# A minibinder interface with an AraC effector-binding domain

Target, an AraC effector-binding domain-containing protein from Bacillales (possibly a single domain): MQLLERDGKVDKKQEVVMKRVEAMHMITYTSHGTVEDIPSLFEMFSSLLDSRAKSLLYGPQTLLWNVSGSKEQVFEFEAGYAVKSDTFKLPEHLQYRSLPSETMATLLFRSDSMYSETACLDLAEWIEQHGYLIRSDQPGRETYVPLSGEPGICLIEIQIPIVNEEERV

Starting minibinder, 87 residues: MEVFRVVSFFLKRRISRAESLFEKYGGDDEEAKEAFEEFKEAYEEIMNDENMSKEELREALEELARLFERFVRFLREKNEFLERARR

The two are predicted to dock like this:
Amino acid sequence: MQLLERDGKVDKKQEVVMKRVEAMHMITYTSHGTVEDIPSLFEMFSSLLDSRAKSLLYGPQTLLWNVSGSKEQVFEFEAGYAVKSDTFKLPEHLQYRSLPSETMATLLFRSDSMYSETACLDLAEWIEQHGYLIRSDQPGRETYVPLSGEPGICLIEIQIPIVNEEERV
Amino acid sequence: MEVFRVVSFFLKRRISRAESLFEKYGGDDEEAKEAFEEFKEAYEEIMNDENMSKEELREALEELARLFERFVRFLREKNEFLERARR
């Protein structure tokens, strides 16, 4: 319940965490320029796979998005899961996606937060202040973990791929 | 520029969610329409101003959040009232 924000006071106790994410394969569905209820999207995703394929999924529900998108671009993202094997046939509308090993700058917030955009600004400012660059050729990631005892609310982790300025050379 | 691009994805999601909520729960309510349009105008001011400083952007995002929160609260309260009236 307590997010360190009480009585309308803003407490800047949220911390950016850097972490290494290992290379993975995902099964994804691409969504375009329309409003979608994310739980409904994952229900549809689940209905397209048989029990064998579902047993090969791991990790959290994940959203992939283009960090270098312009404000003129149509709203677009991929939704899916990591998968242990990429050798079985997928139904129409699903695809395999390979993601490389990445260093991520990450931030956590609740799915019912009204200040997620401000939190994302904090994350981007942290990246800049610490001498990192956003890796624009790789997607940002957003993962969803349900909170126990709070139906319909998730803990969201935003992950922005970064590189050290020295590593660009 | 990169800061704005990261934030813009979440802004696009927020306006899309606001549009969906208004379509689903707003009905013909004039107060709901006014709250939605006030939020939408704030969203558009952010998206149309390529020269915002980071501090101006932060202030605009904080205002946007307040407007969205008010809009959602209004819809929630009205929907609960309508559910009781259907009994």

The site combines nonpolar target residues, including W65, F75, M114, C120, L121 and I134, with acidic ones, including E117, D122, E125, E128 and E142. Binder helix 1 places F9 and F10 against target W65, while helix 3 lies along target M114 to E128. All structures and outcomes here are computed, and none is measured.

## Helix 1 and the surface around target W65

Round 1 tries R5K+V6I+F9Y. Binder R5 hydrogen-bonds to the target S68 backbone, V6 grazes target C120, I134 and I160, and F9 rests against target W65, F75 and F77. Per the model, affinity probably changes little, and the starting design stays. I6 packs more fully, against target A124, I134 and I160, but K5 lacks the hydrogen bond, so a gain and a loss may cancel.

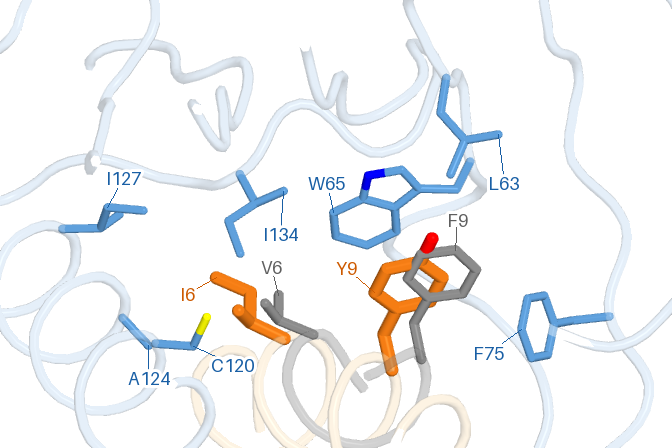
F9Y and V6I are shown near target W65 and I134, with old side chains gray, new ones orange and target residues blue. Throughout, dashed lines are the polar contacts of just the one model drawn; a bond that most other predictions lack is treated as absent in the text.

Round 2 combines F4L+V6I+F9Y, replacing the same V6 and F9 along with F4, which touches target K71. The set is expected to strengthen the complex and becomes the running best. I6 meets target C120, I134 and I160, Y9 meets target W65 and V74, and L4 makes no lasting contact. Isoleucine plausibly fills the nonpolar patch better, although the difference from round 1 lies in adding L4 and keeping R5.

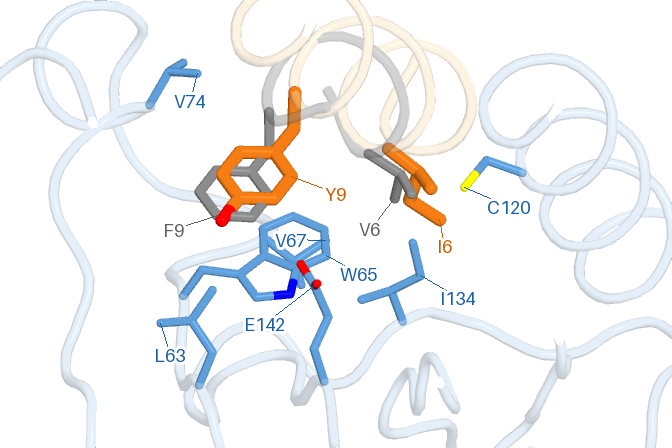
V6I and F9Y appear with target W65, V74, C120 and I134.

Round 3 introduces K12G+A85P. Binder K12 lies against target V74 and F75, while A85, in helix 4, has no stable partner. With this pair, the binder is predicted to end up binding worse. G12 only brushes target F75, and R5 loses its hydrogen bond. Glycine and proline can both destabilize helices, so the lost lysine contacts need not be the cause.

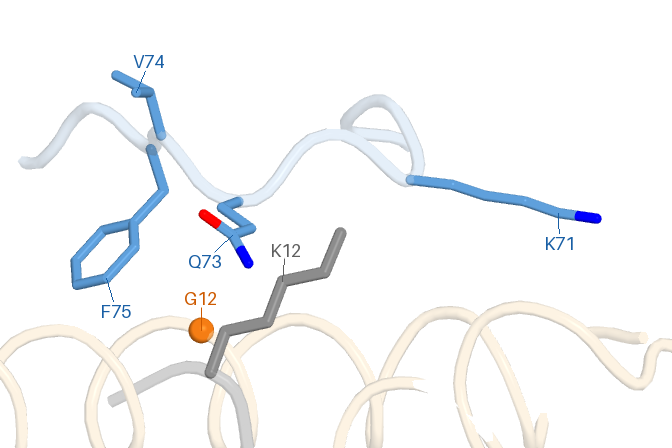
K12G is shown beside target V74 and F75.

Round 4 tests Y9I+R58L+E69Y. Binder Y9 touches target W65 and V74, R58 forms salt bridges with target D122 and E125, and E69 touches target M114. Predicted affinity falls far below the running best. The binder cannot be placed reliably, so new contacts are unknown. Losing an aromatic ring and two salt bridges together may be too costly.

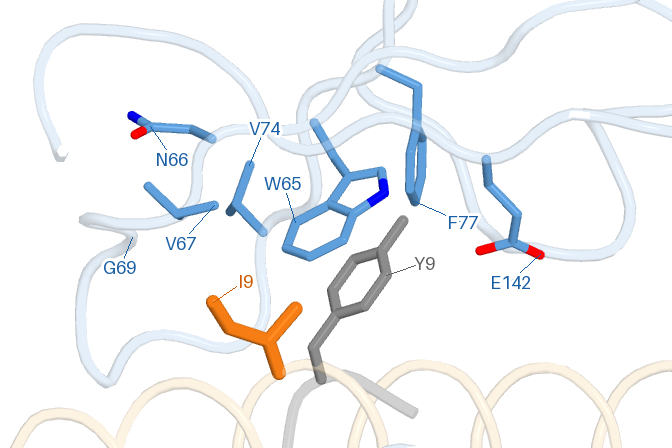
Y9I is drawn with target W65, V74 and F77.

Round 5 makes R5Y+S16Q+R17E+E62L. Binder R5 bonds to the target S68 backbone, while S16, R17 and E62 skim target T34, E36 and T118, respectively. The prediction classes the set as strongly affinity-reducing. Y5 touches target S68 without the bond, and Q16 and L62 gain packing, but L11 and A65 lose target E117 and Y115. Repulsion between binder E17 and target E36 may contribute.

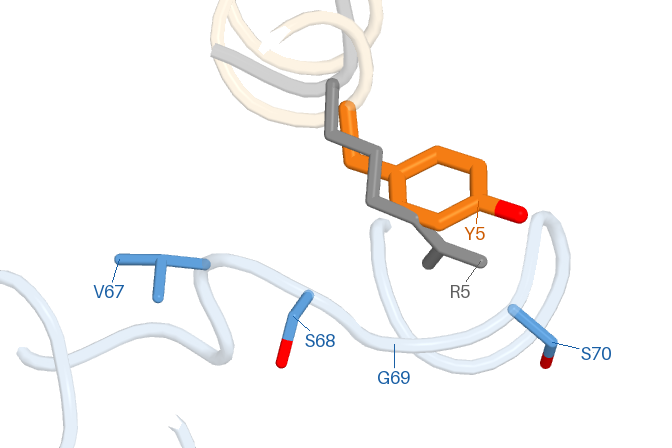
R5Y appears beside target V67 to S70.

## Contacts from target M114 to A124

Round 6 brings V3A+I15Y+V72L+R87F. Binder V3 touches target A124, and the other three lack consistent contacts. Against the running best, the result is predicted to be a better binder, and all four changes carry forward. A3 still touches target A124, and L72 now reaches target M114. The longer leucine plausibly extends the nonpolar face of helix 3, though its effect is not isolated.

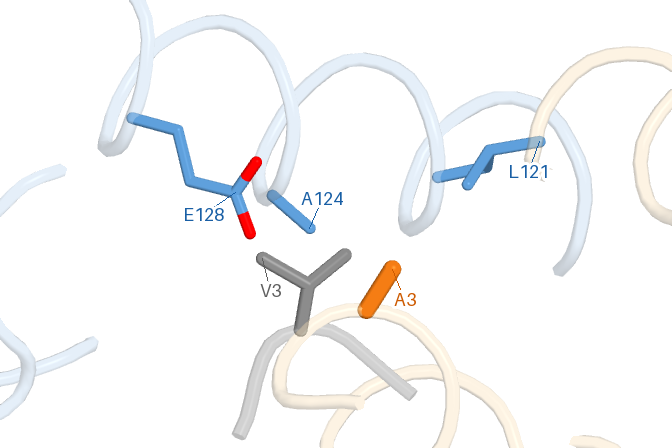
V3A is shown with target L121, A124 and E128.

Round 7 tries K12E+R17S+F68I. Binder K12 contacts target K71, E72 and F75, R17 has no stable partner, and F68 rests on target M114. According to the model, affinity is probably about the same, and the changes are dropped. In a shifted pose, E12 and I68 make only glancing contacts, while S17 hydrogen-bonds to target E36, perhaps compensating.

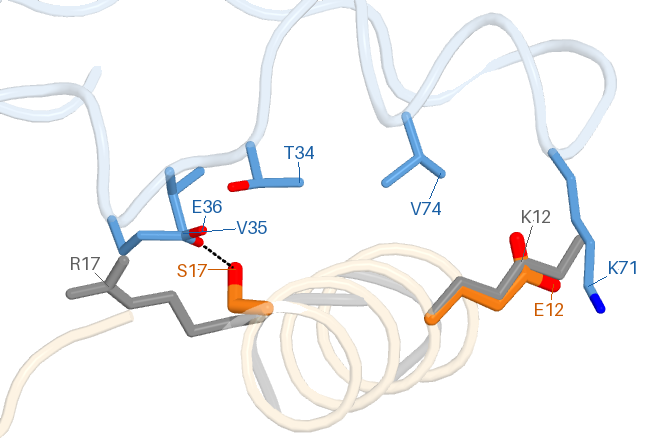
K12E and R17S appear near target E36 and K71, with the old binder laid onto the new pose.

Round 8 tests V7T+Y15F+L72F. Binder V7 sits against target C120 and L121, L72 touches target M114, and Y15 has no lasting contact. These changes are expected to weaken the complex. T7 and F72 only graze their partners, and F15 stays unengaged. A hydroxyl may suit the nonpolar patch poorly, and a rigid ring may fit the methionine less well than leucine.

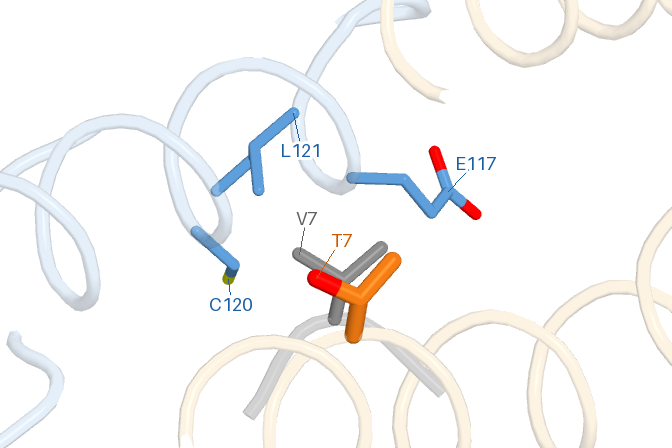
V7T is drawn with target E117, C120 and L121.

Round 9 introduces Y9W+R14Y+Y43R+E69A. Binder Y9 touches target W65 and F75, and R14 hydrogen-bonds to target S113 and S116 while pairing with E117. Binder Y43 grazes target Q73, and E69 bonds to target Y115. This time the modelled binder ends up binding far worse. W9 keeps its aromatic partners, but the pose moves, Y14 contacts only target S116, and A69 loses the hydrogen bond. Loss of the arginine's polar network is a likely contributor.

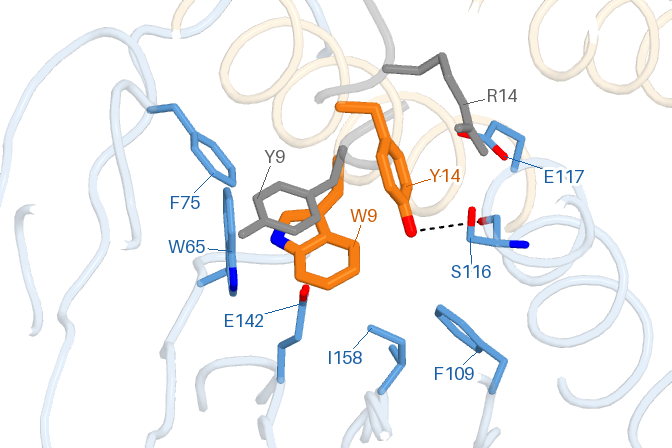
R14Y and Y9W are shown with target W65, F75, S116 and E117.

Round 10 pairs S16A+E69F. Binder S16 brushes target T34 to E36, while E69 touches target M114 and bonds to Y115 beside it. Computed affinity decreases relative to the running best. F69 lies across target D112 to M114, the pose shifts, and R14 loses its bond to target S113. The ring may gain its contacts by displacing existing ones.

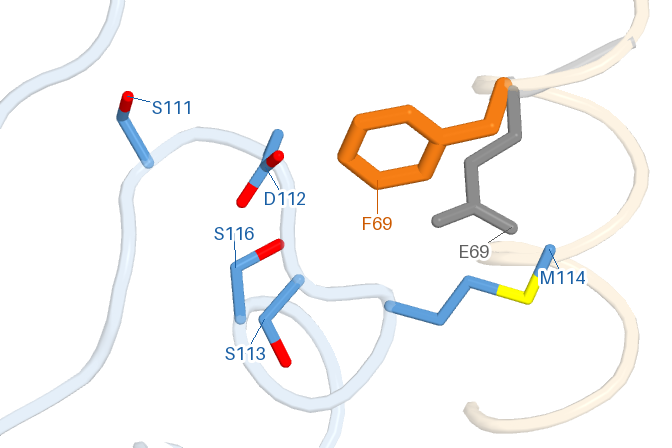
E69F appears near target D112 to M114, with the old binder laid onto the new pose.

## Helix 1 near target V35 and K71

Round 11 makes K12G+S16A+E45D. Binder K12 contacts target K71, E72 and F75, S16 skims target T34 to E36, and E45 has no stable partner. The model classes the set as affinity-neutral, and it is not kept. G12 merely brushes target F75, while A16 and D45 are unengaged. This tolerance suggests that A85P and E69F drove the losses in rounds 3 and 10, although round 3 used an earlier design.

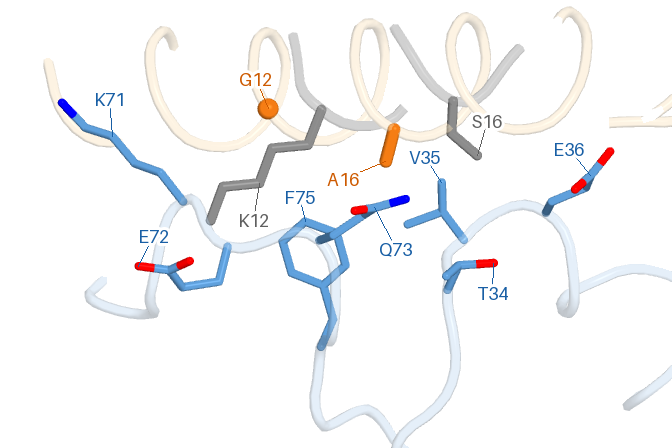
K12G and S16A are drawn with target V35, K71 and F75.

Round 12 tries Y15S+S16F+Y43H. Binder Y15 is unengaged, S16 grazes target T34 to E36, and Y43 grazes target Q73. Binding is predicted to be essentially unchanged, so the running best stands. F16 rests on target E36, while S15 and H43 make no lasting contact. These peripheral positions appear to contribute little.

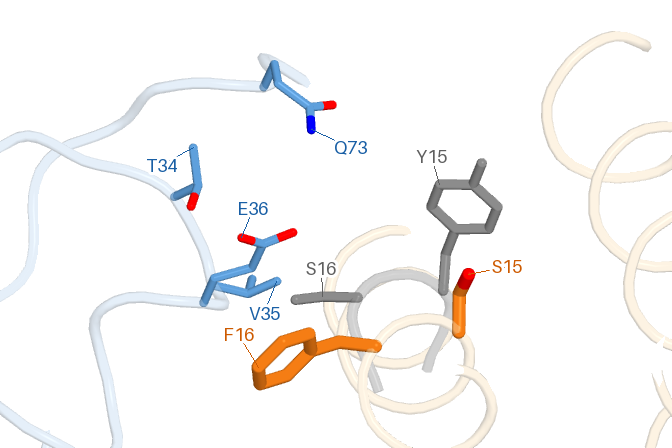
S16F and Y15S appear with target T34 to E36.

Round 13 tests I6K+R13L+E19I+Y43W. Binder I6 touches target C120 and I134, R13 forms a salt bridge with target E142, E19 is unengaged, and Y43 brushes target Q73. Per the model, affinity probably drops sharply. The pose shifts, K6 pairs with target E128, L13 touches target L63 and E142, and I19 reaches target E36. Binder R14 takes over the bridge to target E142 and loses its serine bonds. Adding charge at a nonpolar site while removing it opposite an acid likely disrupts the fit.

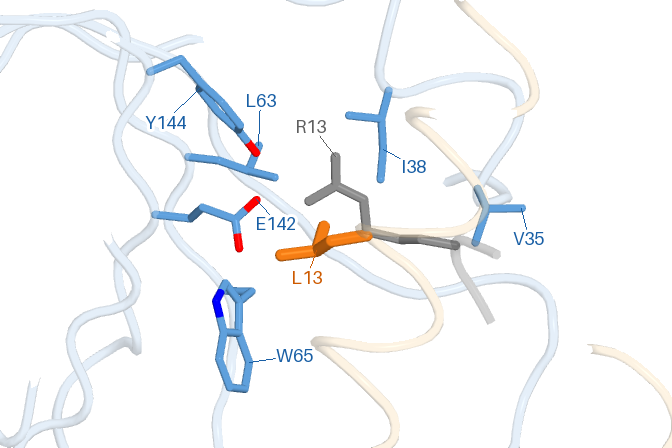
R13L is shown with target L63, E142 and Y144.

Round 14 introduces R5Q+R17Q. Binder R5 now only rests against target S68, and R17 has no consistent partner. The pair is expected to strengthen the complex and becomes the running best. Q5 touches target K71, while Y9 and K12 gain target S70 and V35, and R13 hydrogen-bonds to target Y144. Neutral glutamine may sit more comfortably than arginine beside the target lysine, though neither change is tested alone.

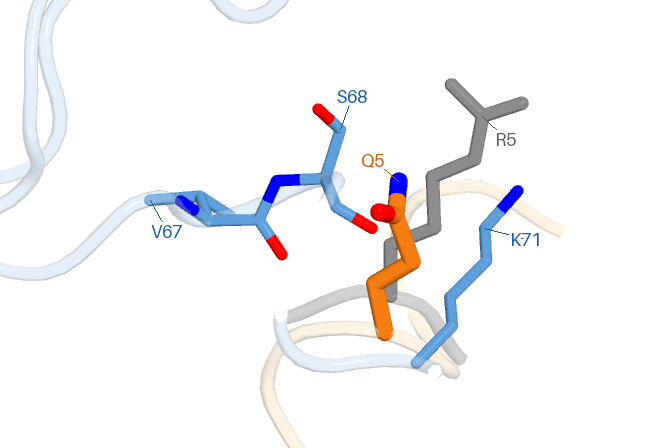
R5Q is drawn with target V67, S68 and K71.

## The binder's ends and helix 3

Round 15 combines E2F+V7L+L61H. Binder E2 grazes target I134, V7 touches target C120 and L121, and L61 touches target E117 and L121. Here the binder is predicted to end up binding much worse. F2 gains target I127, E128 and I134, and L7 keeps its partners, but H61 loses target E117 and the pose moves. Extra bulk or the more polar histidine may unsettle the packing around target L121.

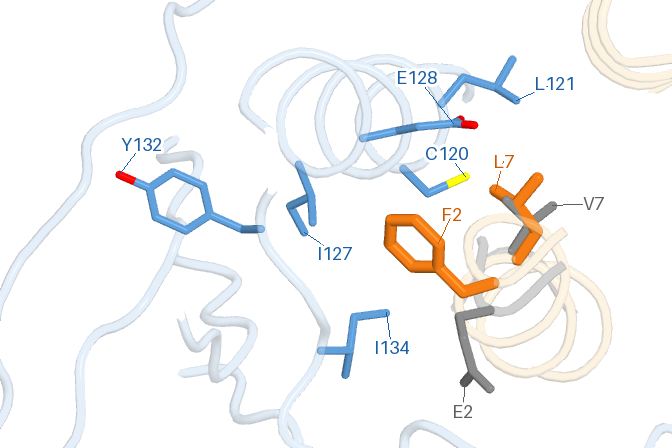
V7L and E2F appear near target L121 and I134, with the old binder laid onto the new pose.

Round 16 makes M1S+K12A+Q17N+R86L. Binder K12 touches target V35 and bonds to the target backbone at S70 and K71, R86 touches target I153, and M1 and Q17 are unengaged. Modelled affinity roughly matches the running best, which stays. A12 keeps only target V35, while L86 touches target D112 and M114 and forms a backbone hydrogen bond with target S111. The lysine again seems dispensable, though helix 4 may compensate.

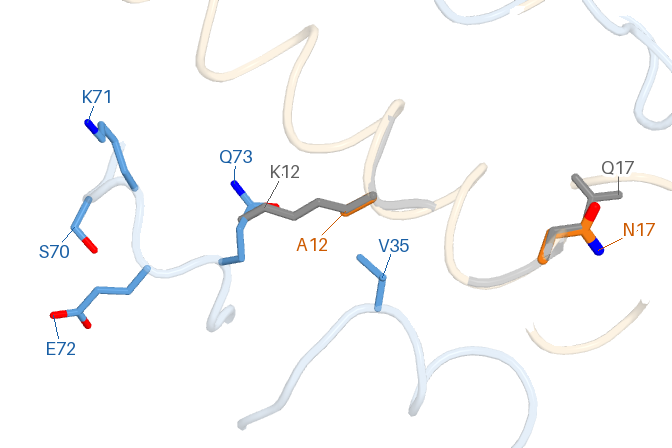
K12A and Q17N are shown with target V35, S70 and K71.

Round 17 tries E2Q+K12E+E62K+R86L. Binder E2 and E62 skim target I134 and T118, while K12 and R86 start from the same contacts as in round 16. The prediction classes the set as affinity-reducing. K62 gains a salt bridge with target D11, but E12 lacks the backbone bonds, the pose shifts, and Y9 loses target S70 and F75. Since K12E and R86L each appeared in neutral sets, the other changes or the combination may be responsible.

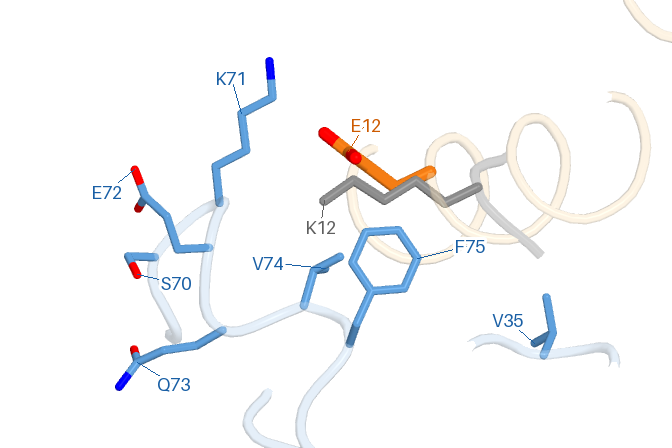
K12E is drawn with target V35, K71 and F75.

## The whole interface

The best design comes from round 14 and also carries the changes of rounds 2 and 6. It is predicted to bind far better than the start.

Final sequence: MEALQIVSYFLKRRYSQAESLFEKYGGDDEEAKEAFEEFKEAYEEIMNDENMSKEELREALEELARLFERFLRFLREKNEFLERARF

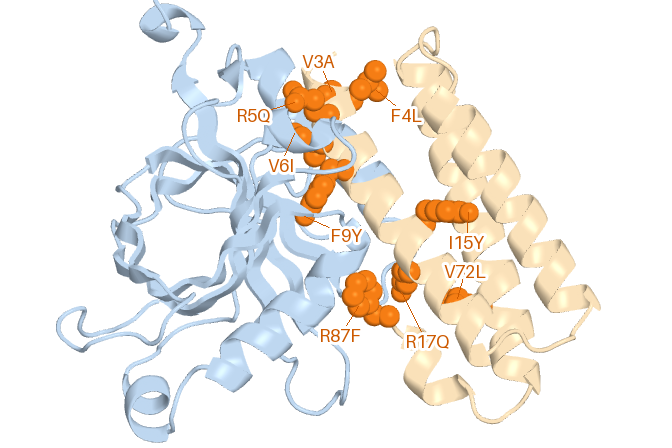
The final complex shows the target in pale blue, the binder in pale orange and side chains that differ from the start as orange spheres.

The predictions favor a nonpolar face on binder helix 1: isoleucine at 6 and compact valine at 7 around target C120, with aromatic Y9 and F10 against target W65. On helix 3, L61 covers target L121, while A65, F68 and L72 gather around target M114. Basic side chains meet the target's acids, with binder R13, R14 and K54 pairing with target E142, E117 and E128, and binder R58 with target D122 and E125. Support for binder F10, K54 and A65 comes from modelled contacts alone.

Binder positions 12, 15 and 16 appear more tolerant, and glutamines at 5 and 17 are favored as a pair. Although the changes came in groups, the predictions argue against removing the paired arginines, placing charge at 6, adding polarity or bulk at 7, or introducing an aromatic ring at 69.